Researcher: An arginine on one helix of the target, a DUF3016 domain-containing protein, meets the backbone of an 88-residue minibinder at several points.

The target sequence is: MKKLCFTLLALSMPFLSIAGEAKVTWKDFNDYRDVHPANEVKGSYHKRVAKQFEKHMSKLAEQLPEGYKLNVTFDDIDLAGDSRMNMQDIRVIKPIYFPKLTISYSVEDKYGATISSAEKLVLKDMNFMDRIKKGRDTSFYYEKRLLNEWFEEQILVNTDV

The starting binder is: GEVTREQVRIILYQLLGDPNNEGVIDRVDREMNLRGIVLDPNKEISEETIEEIVEIINQALKEAGDDYEVEPDDFDPEVQEFLREKLQ

In silico complex, binder last:
């Protein structure tokens, strides 16, 4: 009994994705207000912080059209919490230790023309623990939330959205 | 019982840069203990164990919706020395 002639045509189509790209510029990490673990593997820790924020900025930039560049300089970083409360390298999160990032940025279109920019823009959330943390225990949640909100409010509004 | 939750937090702090990933810490602690992973503070962590820990961490990050990935090379000699000191 011959019932099924089944042609398996599985086309795997690549997404036409984007992408804007990010370039992040760092100051000497020792000049930032607070990016310290309490007991330092200093080079490795700073490398982790840089990798975390660079990956996040690249993810944000992917929302921009192909050929766009998001250039960000971290002029200052004050991570949520404080690492001086405990000699065991534990950063303690309390309401008084709110996150604060100071950034300078520019967005360039595919022709290299600057679409938007700002210098030494302060991003902070003095009430960061009053908001319900939405769903996820991601690394650097509070700092990434600041960057997400800045990107949505200042970058996407002024682009092609 | 060989790896404690606080030891997992120390490991994740060095590999992720943020010790406040409580759900990720819980998942990694559970899985390392289910697999019977033992860390000897007097020895470097073997390549096989590093790859197993990295797999556990990256699965926990994926389940948390974090698109960050740890690599085996993140266990560089400086990190290994630090972990040996802290896991005493």
């Amino acid at each position: 009994m011959k019932k099924l002639c089944f042609t398996l045509l599985a086309l795997s189509m690549p997404f036409l994705s984007i992408a804007g790209e990010a370039k992040v510029t760092w100051k000497d990490f020792n000049d930032y207000r607070d990016v310290h673990p309490a007991n330092e593997v200093k080079g490795s820790y700073h490398k982790r912080v840089a990798k975390q924020f660079e990956k996040h900025m690249s993810k944000l930039a992917e929302q921009l059209p192909e050929g766009y560049k998001l250039n960000v300089t971290f002029d200052d970083i004050d991570l949520a919490g404080d690492s001086r409360m405990n000699m065991q390298d534990i950063r303690v999160i309390k309401p008084i230790y709110f996150p604060k990032l100071t950034i300078s940025y520019s967005v360039e279109d595919k022709y290299g023309a600057t679409i938007s920019s700002a210098e030494k823009l302060v991003l902070k959330d003095m009430n960061f623990m009053d908001r319900i943390k939405k769903g996820r225990d991601t690394s650097f949640y509070y700092e990434k939330r600041l960057l997400n909100e800045w990107f949505e409010e200042q970058i996407l509004v002024n682009t092609d959205v | 019982g060989e790896v404690t939750r606080e030891q997992v937090r120390i490991i994740l702090y060095q590999l992720l840069g943020d010790p406040n990933n409580e759900g990720v810490i819980d998942r990694v602690d559970r899985e390392m203990n289910l697999r019977g992973i033992v860390l000897d503070p007097n020895k470097e962590i073997s390549e096989e164990t590093i790859e197993e820990i990295v797999e556990i961490i990256n699965q926990a990050l994926k389940e948390a919706g974090d698109d960050y990935e740890v690599e085996p090379d993140d266990f560089d000699p400086e990190v290994q020395e630090f972990l040996r000191e802290k896991l005493q």

How do they fit together?

Modeller: That is the target's Arg48. It hydrogen-bonds to the backbone of binder residues Gln14, Leu15 and Asp74, and forms a salt bridge with Asp74. Binder loops also meet the target loop from Asp137 to Phe140, while binder helix 4 lies by the target's Val41 and Ser44. All structures and binding effects here are computed, with nothing measured.

Researcher: The first mutant combines Val3→Leu and Val79→Ile. Loop residue Val3 has no stable target contact, and Val79 in helix 4 grazes the target's Ser44 and Arg48. Where does it land relative to the start?

Modeller: Above it in the predictions, so it becomes the incumbent, the design that further substitutions build on. Ile79 packs against Ser44, and the binder's Gln14 and Asn21 gain packing on the target's Glu40 and Asp137, respectively. Leu3 still makes no lasting contact. Isoleucine's extra carbon may close a small gap, though neither substitution is isolated.

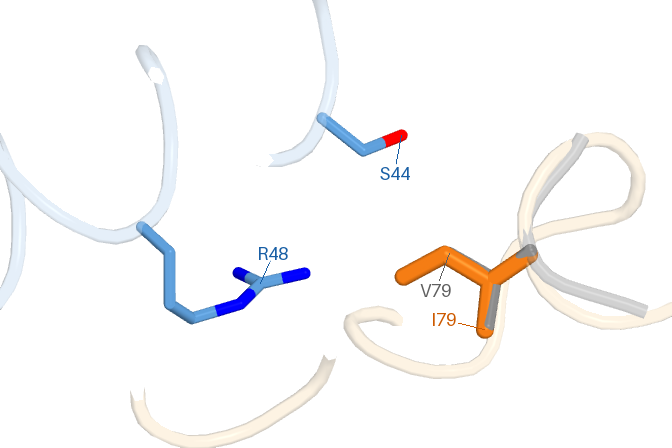
Val79→Ile beside Ser44 and Arg48, with the old side chain gray, the new one orange and target residues blue. These views use one predicted model apiece and draw its polar contacts as dashes; the text follows the consensus of the predictions, so the two can differ.

Researcher: Glu63 in binder helix 3 brushes the target's Arg136, and Ile79 now rests on Ser44. Does Glu63→Tyr with Ile79→Leu cost us anything?

Modeller: Yes, some predicted binding is lost, and the incumbent stays. Tyr63 packs against Arg136, but Leu79 has no steady hold on the target. Leucine's different branching may fit Ser44 less well, although the tyrosine could also be responsible.

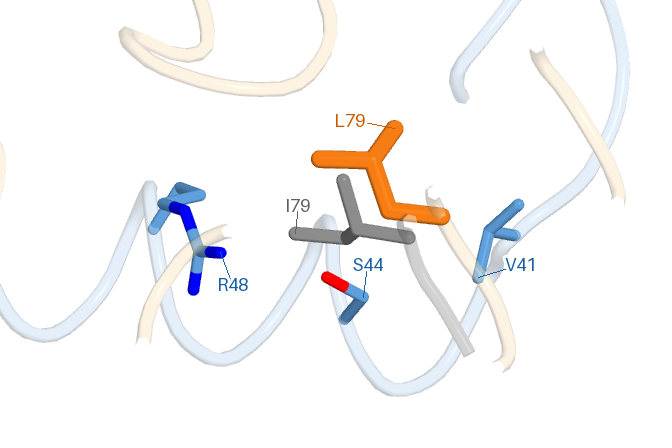
Ile79→Leu with the target's Val41, Ser44 and Arg48.

Researcher: The binder's loop residue Asp18 lies against the target's Ser139 and Phe140 and hydrogen-bonds to the Phe140 backbone. In short, what is the expected effect of Asp18→Val?

Modeller: It is expected to diminish binding greatly, and no reliable bound arrangement emerges. Valine's side chain cannot accept a hydrogen bond, so an anchor on this target loop is probably lost.

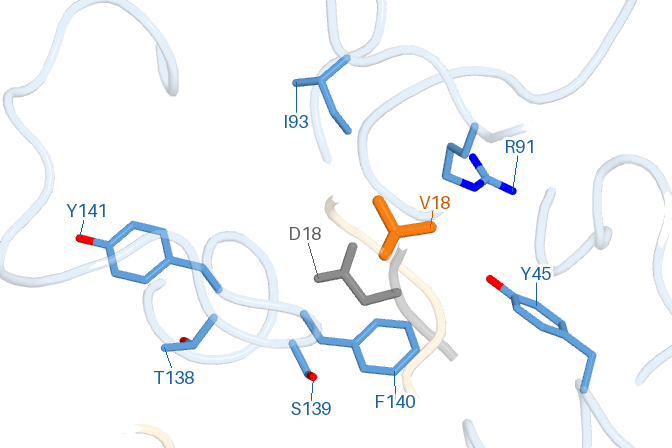
Asp18→Val with target residues including Ser139 and Phe140.

Researcher: In the binder's loops, Asn20 hydrogen-bonds to the backbone of the target's Arg91, and Tyr68 lies along its Lys51, Gln52 and Lys55. Suppose Asn20→Ser and Tyr68→Trp are present. Is this a poorer binder?

Modeller: Yes, a far poorer one by prediction, with no trustworthy placement on the target. Serine may be too short to reach Arg91, or tryptophan too bulky for that helix face. The pair leaves this unresolved.

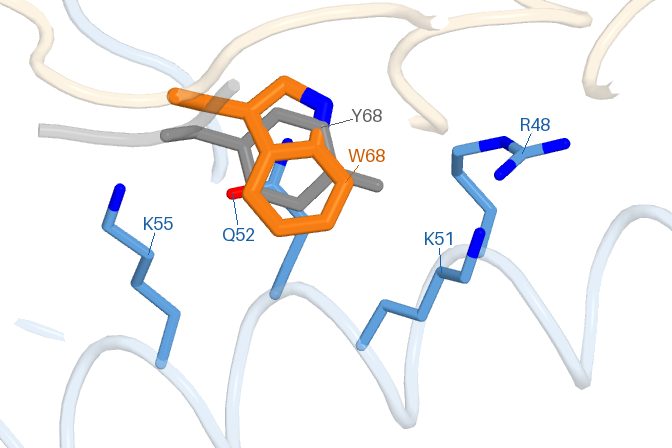
Tyr68→Trp beside the target's Arg48, Lys51, Gln52 and Lys55.

Researcher: Binder loop residue Asp66 touches the target's Thr138 and hydrogen-bonds to its Ser139 backbone, while neighbouring Asp67 leans on the target's Lys59. How is binding affected by Asp66→Asn with Asp67→His?

Modeller: Very negatively, as modelled, and both aspartates stay. The complex is too uncertain to show new contacts. Removing two negative charges near target lysines plausibly weakens the attraction, but either substitution could dominate.

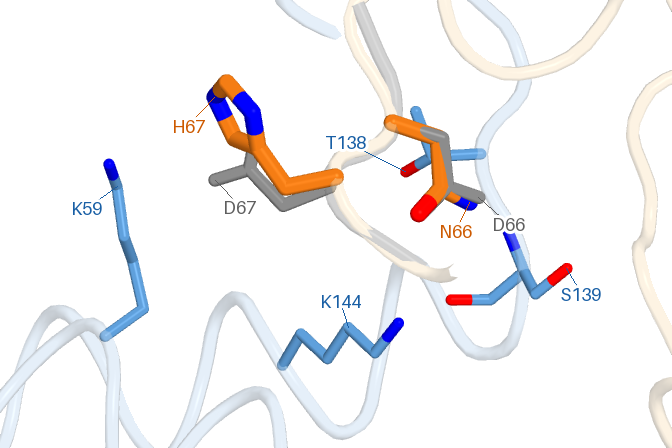
Asp66→Asn and Asp67→His overlaid on the incumbent's pose, with the target's Lys59, Thr138, Ser139 and Lys144.

Researcher: Leu16 in binder helix 1 hydrogen-bonds through its backbone to the target's Gln52. Before I put Leu16→Tyr on the order sheet, does it hurt?

Modeller: Yes, predicted binding suffers badly, and the mutant finds no convincing position. Tyrosine offers the same backbone, so that contact does not explain the result. Perhaps the larger ring disturbs packing at the end of the helix.

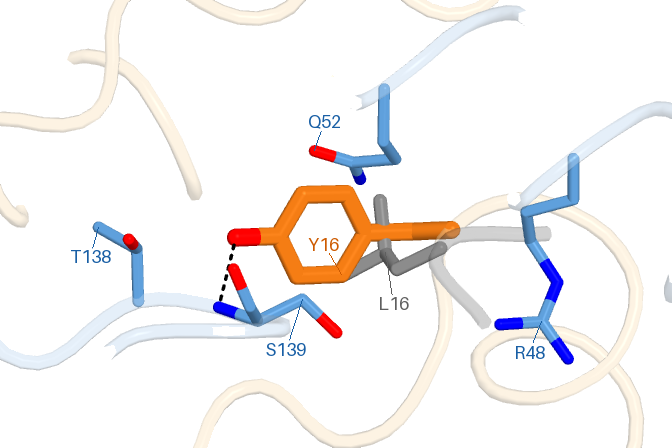
Leu16→Tyr with the target's Arg48, Gln52, Thr138 and Ser139.

Researcher: Take Leu16→Gln with Asp18→Tyr, where the old residues hydrogen-bond to the target's Gln52 and Phe140, respectively. Where does this mutant land relative to the incumbent?

Modeller: Far below it in the predictions, without a dependable complex. Like valine, tyrosine removes the compact carboxylate at position 18. That may be enough, so the glutamine's share is unknown.

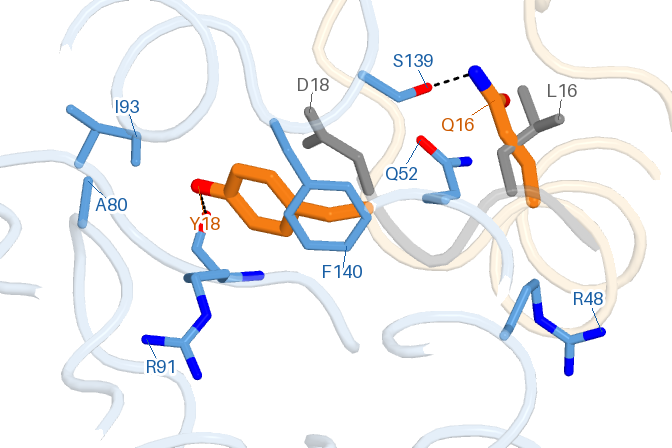
Leu16→Gln and Asp18→Tyr with target residues including Arg48, Gln52, Ser139 and Phe140.

Researcher: Glu22 in binder helix 2 skims the target's Asp137. Binder loop residue Asp74 packs against Arg48, bonds to it through the backbone, and forms salt bridges with both Arg48 and Lys51. Does Glu22→Arg with Asp74→Ser cost us anything?

Modeller: Yes, a great deal of predicted binding, and the docking is uncertain. Serine cannot pair charges with those two basic target residues, which is a likely cause, though the charge reversal at position 22 may contribute.

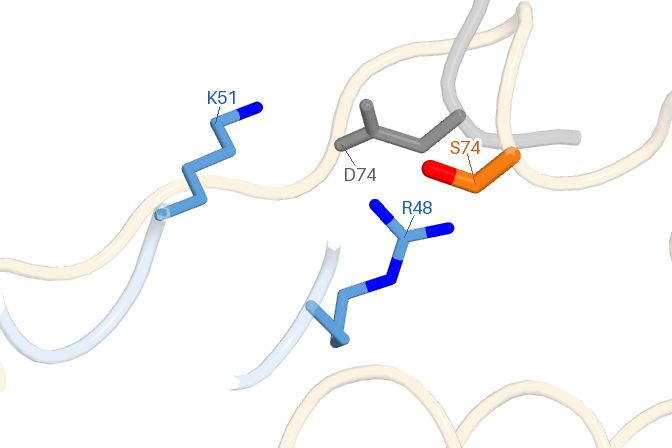
Asp74→Ser overlaid on the incumbent's pose, with the target's Arg48 and Lys51.

Researcher: Glu63 only just reaches the target's Arg136, whereas Tyr68 covers its Lys51, Gln52 and Lys55. Briefly, what should Glu63→Gln with Tyr68→Pro do?

Modeller: The pair is expected to diminish binding sharply, leaving no credible bound structure. Proline removes the aromatic surface and constrains the loop backbone. I suspect that matters more than the milder glutamine substitution, but the two are not separated.

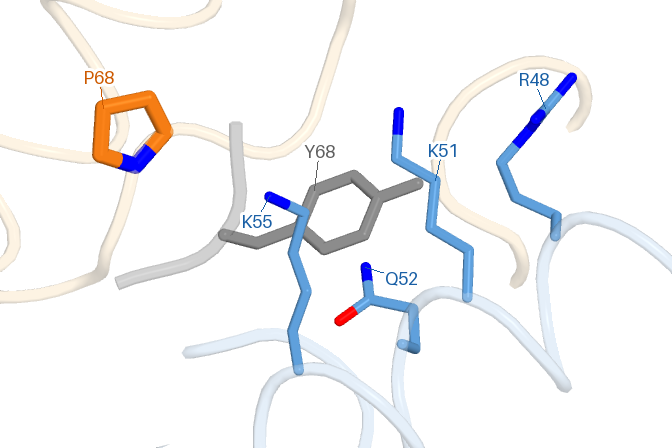
Tyr68→Pro overlaid on the incumbent's pose, with the target's Arg48, Lys51, Gln52 and Lys55.

Researcher: Suppose Leu16→Glu is present alone, at the position whose backbone bonds to the target's Gln52. Does the binder become poorer?

Modeller: Yes, much poorer as computed, and its placement is unreliable. Tyrosine, glutamine and glutamate here all accompany large losses. Leucine's nonpolar shape may hold this stretch of backbone in position, though the target contacts do not show that.

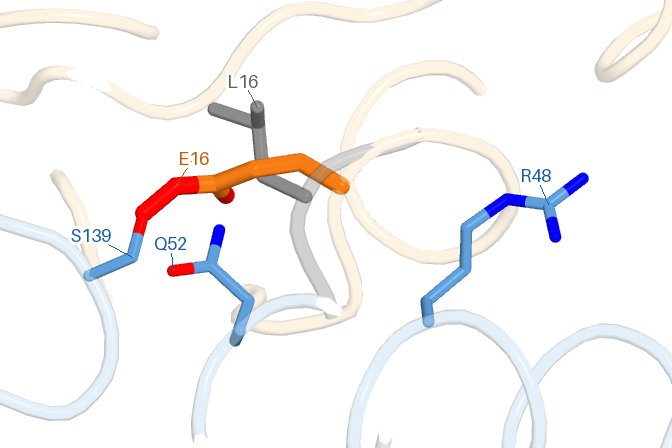
Leu16→Glu with the target's Arg48, Gln52 and Ser139.

Researcher: Gln14 in binder helix 1 packs against and hydrogen-bonds to the target's Glu40, besides its backbone bond to Arg48. How is binding affected by Gln14→Met?

Modeller: Positively, by prediction, and this mutant becomes the incumbent. Met14 keeps the Arg48 bond and trades Glu40 for the target's Val41, while the binder's Tyr13 shifts from Glu40 to the target's Pro37. A flexible nonpolar side chain suits valine, which apparently outweighs losing Asp18's packing on Phe140 and a salt bridge from the binder's Asp76 to the target's Lys47.

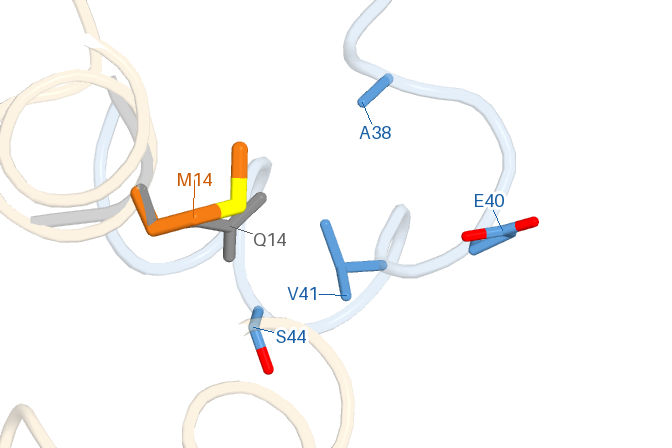
Gln14→Met with the target's Ala38, Glu40, Val41 and Ser44.

Researcher: Binder loop residue Val70 makes only glancing contact with the target's Lys51. Before I order Val70→Tyr, does it hurt binding?

Modeller: Yes, modelled binding suffers severely, with no well-defined complex. So faint a contact cannot explain that. The large ring might distort the loop carrying Tyr68 and Asp74.

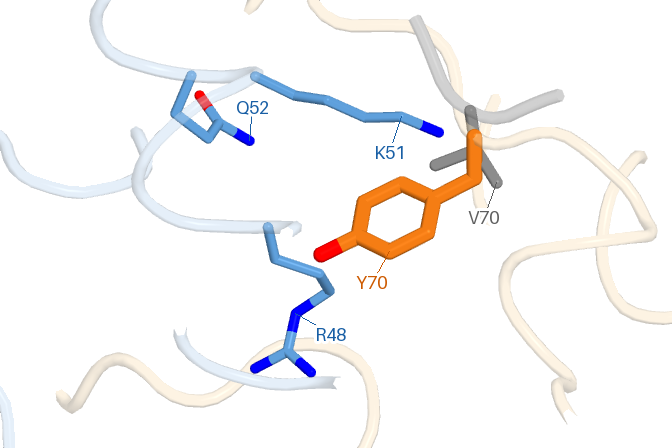
Val70→Tyr with the target's Arg48, Lys51 and Gln52.

Researcher: In binder helix 4, Glu78 hydrogen-bonds to the target's Ser44, and Phe82 rests on its Glu40 and Val41. Where does Glu78→Leu with Phe82→His land against the incumbent?

Modeller: Far below it, as predicted. Leu78 merely grazes Val41, and His82 the target's Asn39. Met14 loses Val41, and the binder's Asn21 and Arg27 lose bonds to the target's Asp137. A regained salt bridge from the binder's Lys86 to the target's Asp89 does not compensate. Giving up a hydrogen bond and a nonpolar ring together probably loosens helix 4's grip.

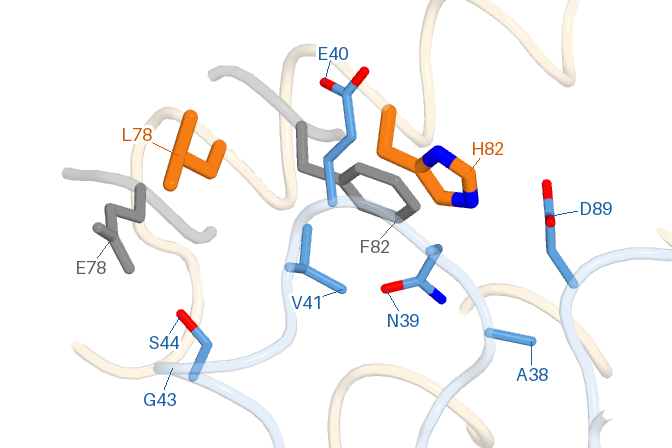
Glu78→Leu and Phe82→His with target residues including Asn39, Glu40, Val41 and Ser44.

Researcher: Leu15 in binder helix 1 bonds through its backbone to Arg48, and Phe82 still covers Glu40 and Val41. Does Leu15→Phe with Phe82→Ile cost any binding?

Modeller: Yes, predicted binding falls, so neither is kept. Phe15 loses the hydrogen bond and hardly reaches Arg48, Ile82 retains only Val41, and Met14 again leaves Val41. Extra bulk may displace helix 1, or the smaller isoleucine may cover too little.

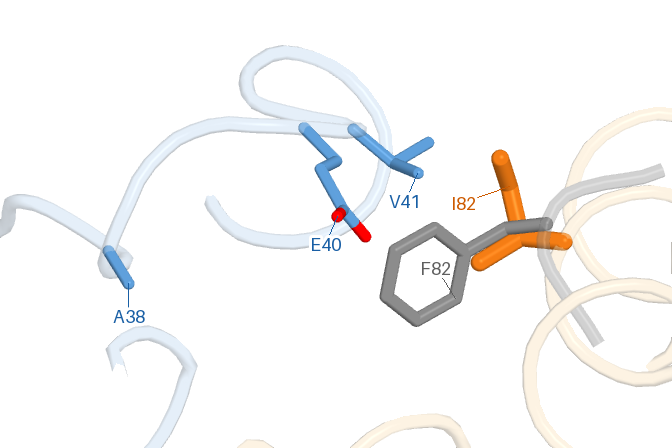
Phe82→Ile with the target's Ala38, Glu40 and Val41.

Researcher: Ile79 sits against the target's Ser44. For my report, what is the expected effect of Ile79→His?

Modeller: It is expected to diminish binding. His79 still packs against Ser44, and Asp66 gains a hydrogen bond to the target's Ser139, but the binder's Tyr13, Met14 and Arg27 lose Pro37, Val41 and Asp137, respectively. Taken with valine and leucine, this suggests that isoleucine's shape reaches Ser44 without unsettling nearby contacts.

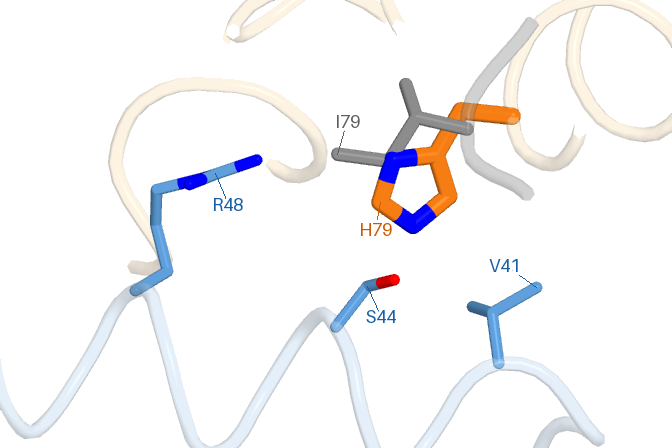
Ile79→His with the target's Val41, Ser44 and Arg48.

Researcher: Ala64 in binder helix 3 packs against the target's Asp137, and Glu85 in helix 4 sits near the target's like-charged Glu40. Suppose Ala64→Tyr and Glu85→Lys are present. Is the binder poorer?

Modeller: No, it is predicted to be better, and both enter the incumbent. Tyr64 lightly touches the target's Arg136, Asp137 and Thr138, while Lys85 has no persistent contact. The binder's Tyr13, Asp66 and Asp67 gain hydrogen bonds to the target's Pro37 backbone, Ser139 and His56, respectively, although Asn21's packing and Arg27's salt bridge on Asp137 go. Relieving repulsion with Glu40 is a plausible cause, but neither substitution can take sole credit.

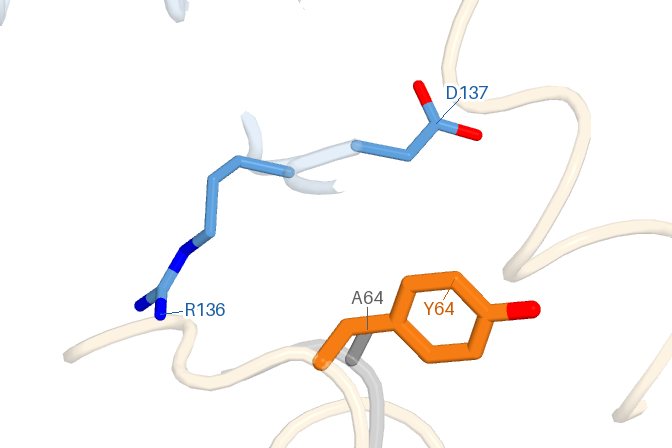
Ala64→Tyr with the target's Arg136 and Asp137.

Researcher: Which design is best overall?

Modeller: This incumbent, carrying Val3→Leu, Gln14→Met, Ala64→Tyr, Val79→Ile and Glu85→Lys. It is predicted to bind far better than the start, with a confidently modelled interface.

Its sequence is: GELTREQVRIILYMLLGDPNNEGVIDRVDREMNLRGIVLDPNKEISEETIEEIVEIINQALKEYGDDYEVEPDDFDPEIQEFLRKKLQ

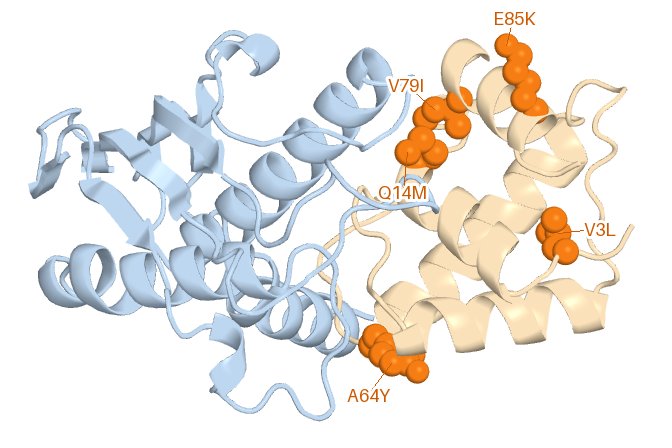
The whole final complex, with the target pale blue, the binder pale orange and side chains that differ from the start as orange spheres.

Researcher: What does this target want from a binder?

Modeller: Along the target's basic helix, the predictions favor acidic and aromatic partners: Asp74 for Arg48 and Lys51, and Tyr68 across Lys51, Gln52 and Lys55. They also favor preserving the backbone bonds from binder positions 14 to 16, with leucine at 15 and 16. For the target loop around Ser139 and Phe140, they favor short carboxylates, most clearly Asp18 and probably Asp66, with Asp67 alongside.

Around the target's Val41 and Ser44, the preference is for well-fitted nonpolar side chains, Met14, Ile79 and Phe82, supported by a hydrogen bond from Glu78. Keeping negative charge away from the target's Glu40 may also help.

The predictions argue against stripping the loop aspartates, putting polar residues at 16, or forcing rings into 16, 70 or 79. Evidence for positions changed only in pairs is less certain, and even a side chain that scarcely meets the target, such as Val70, may be costly to replace.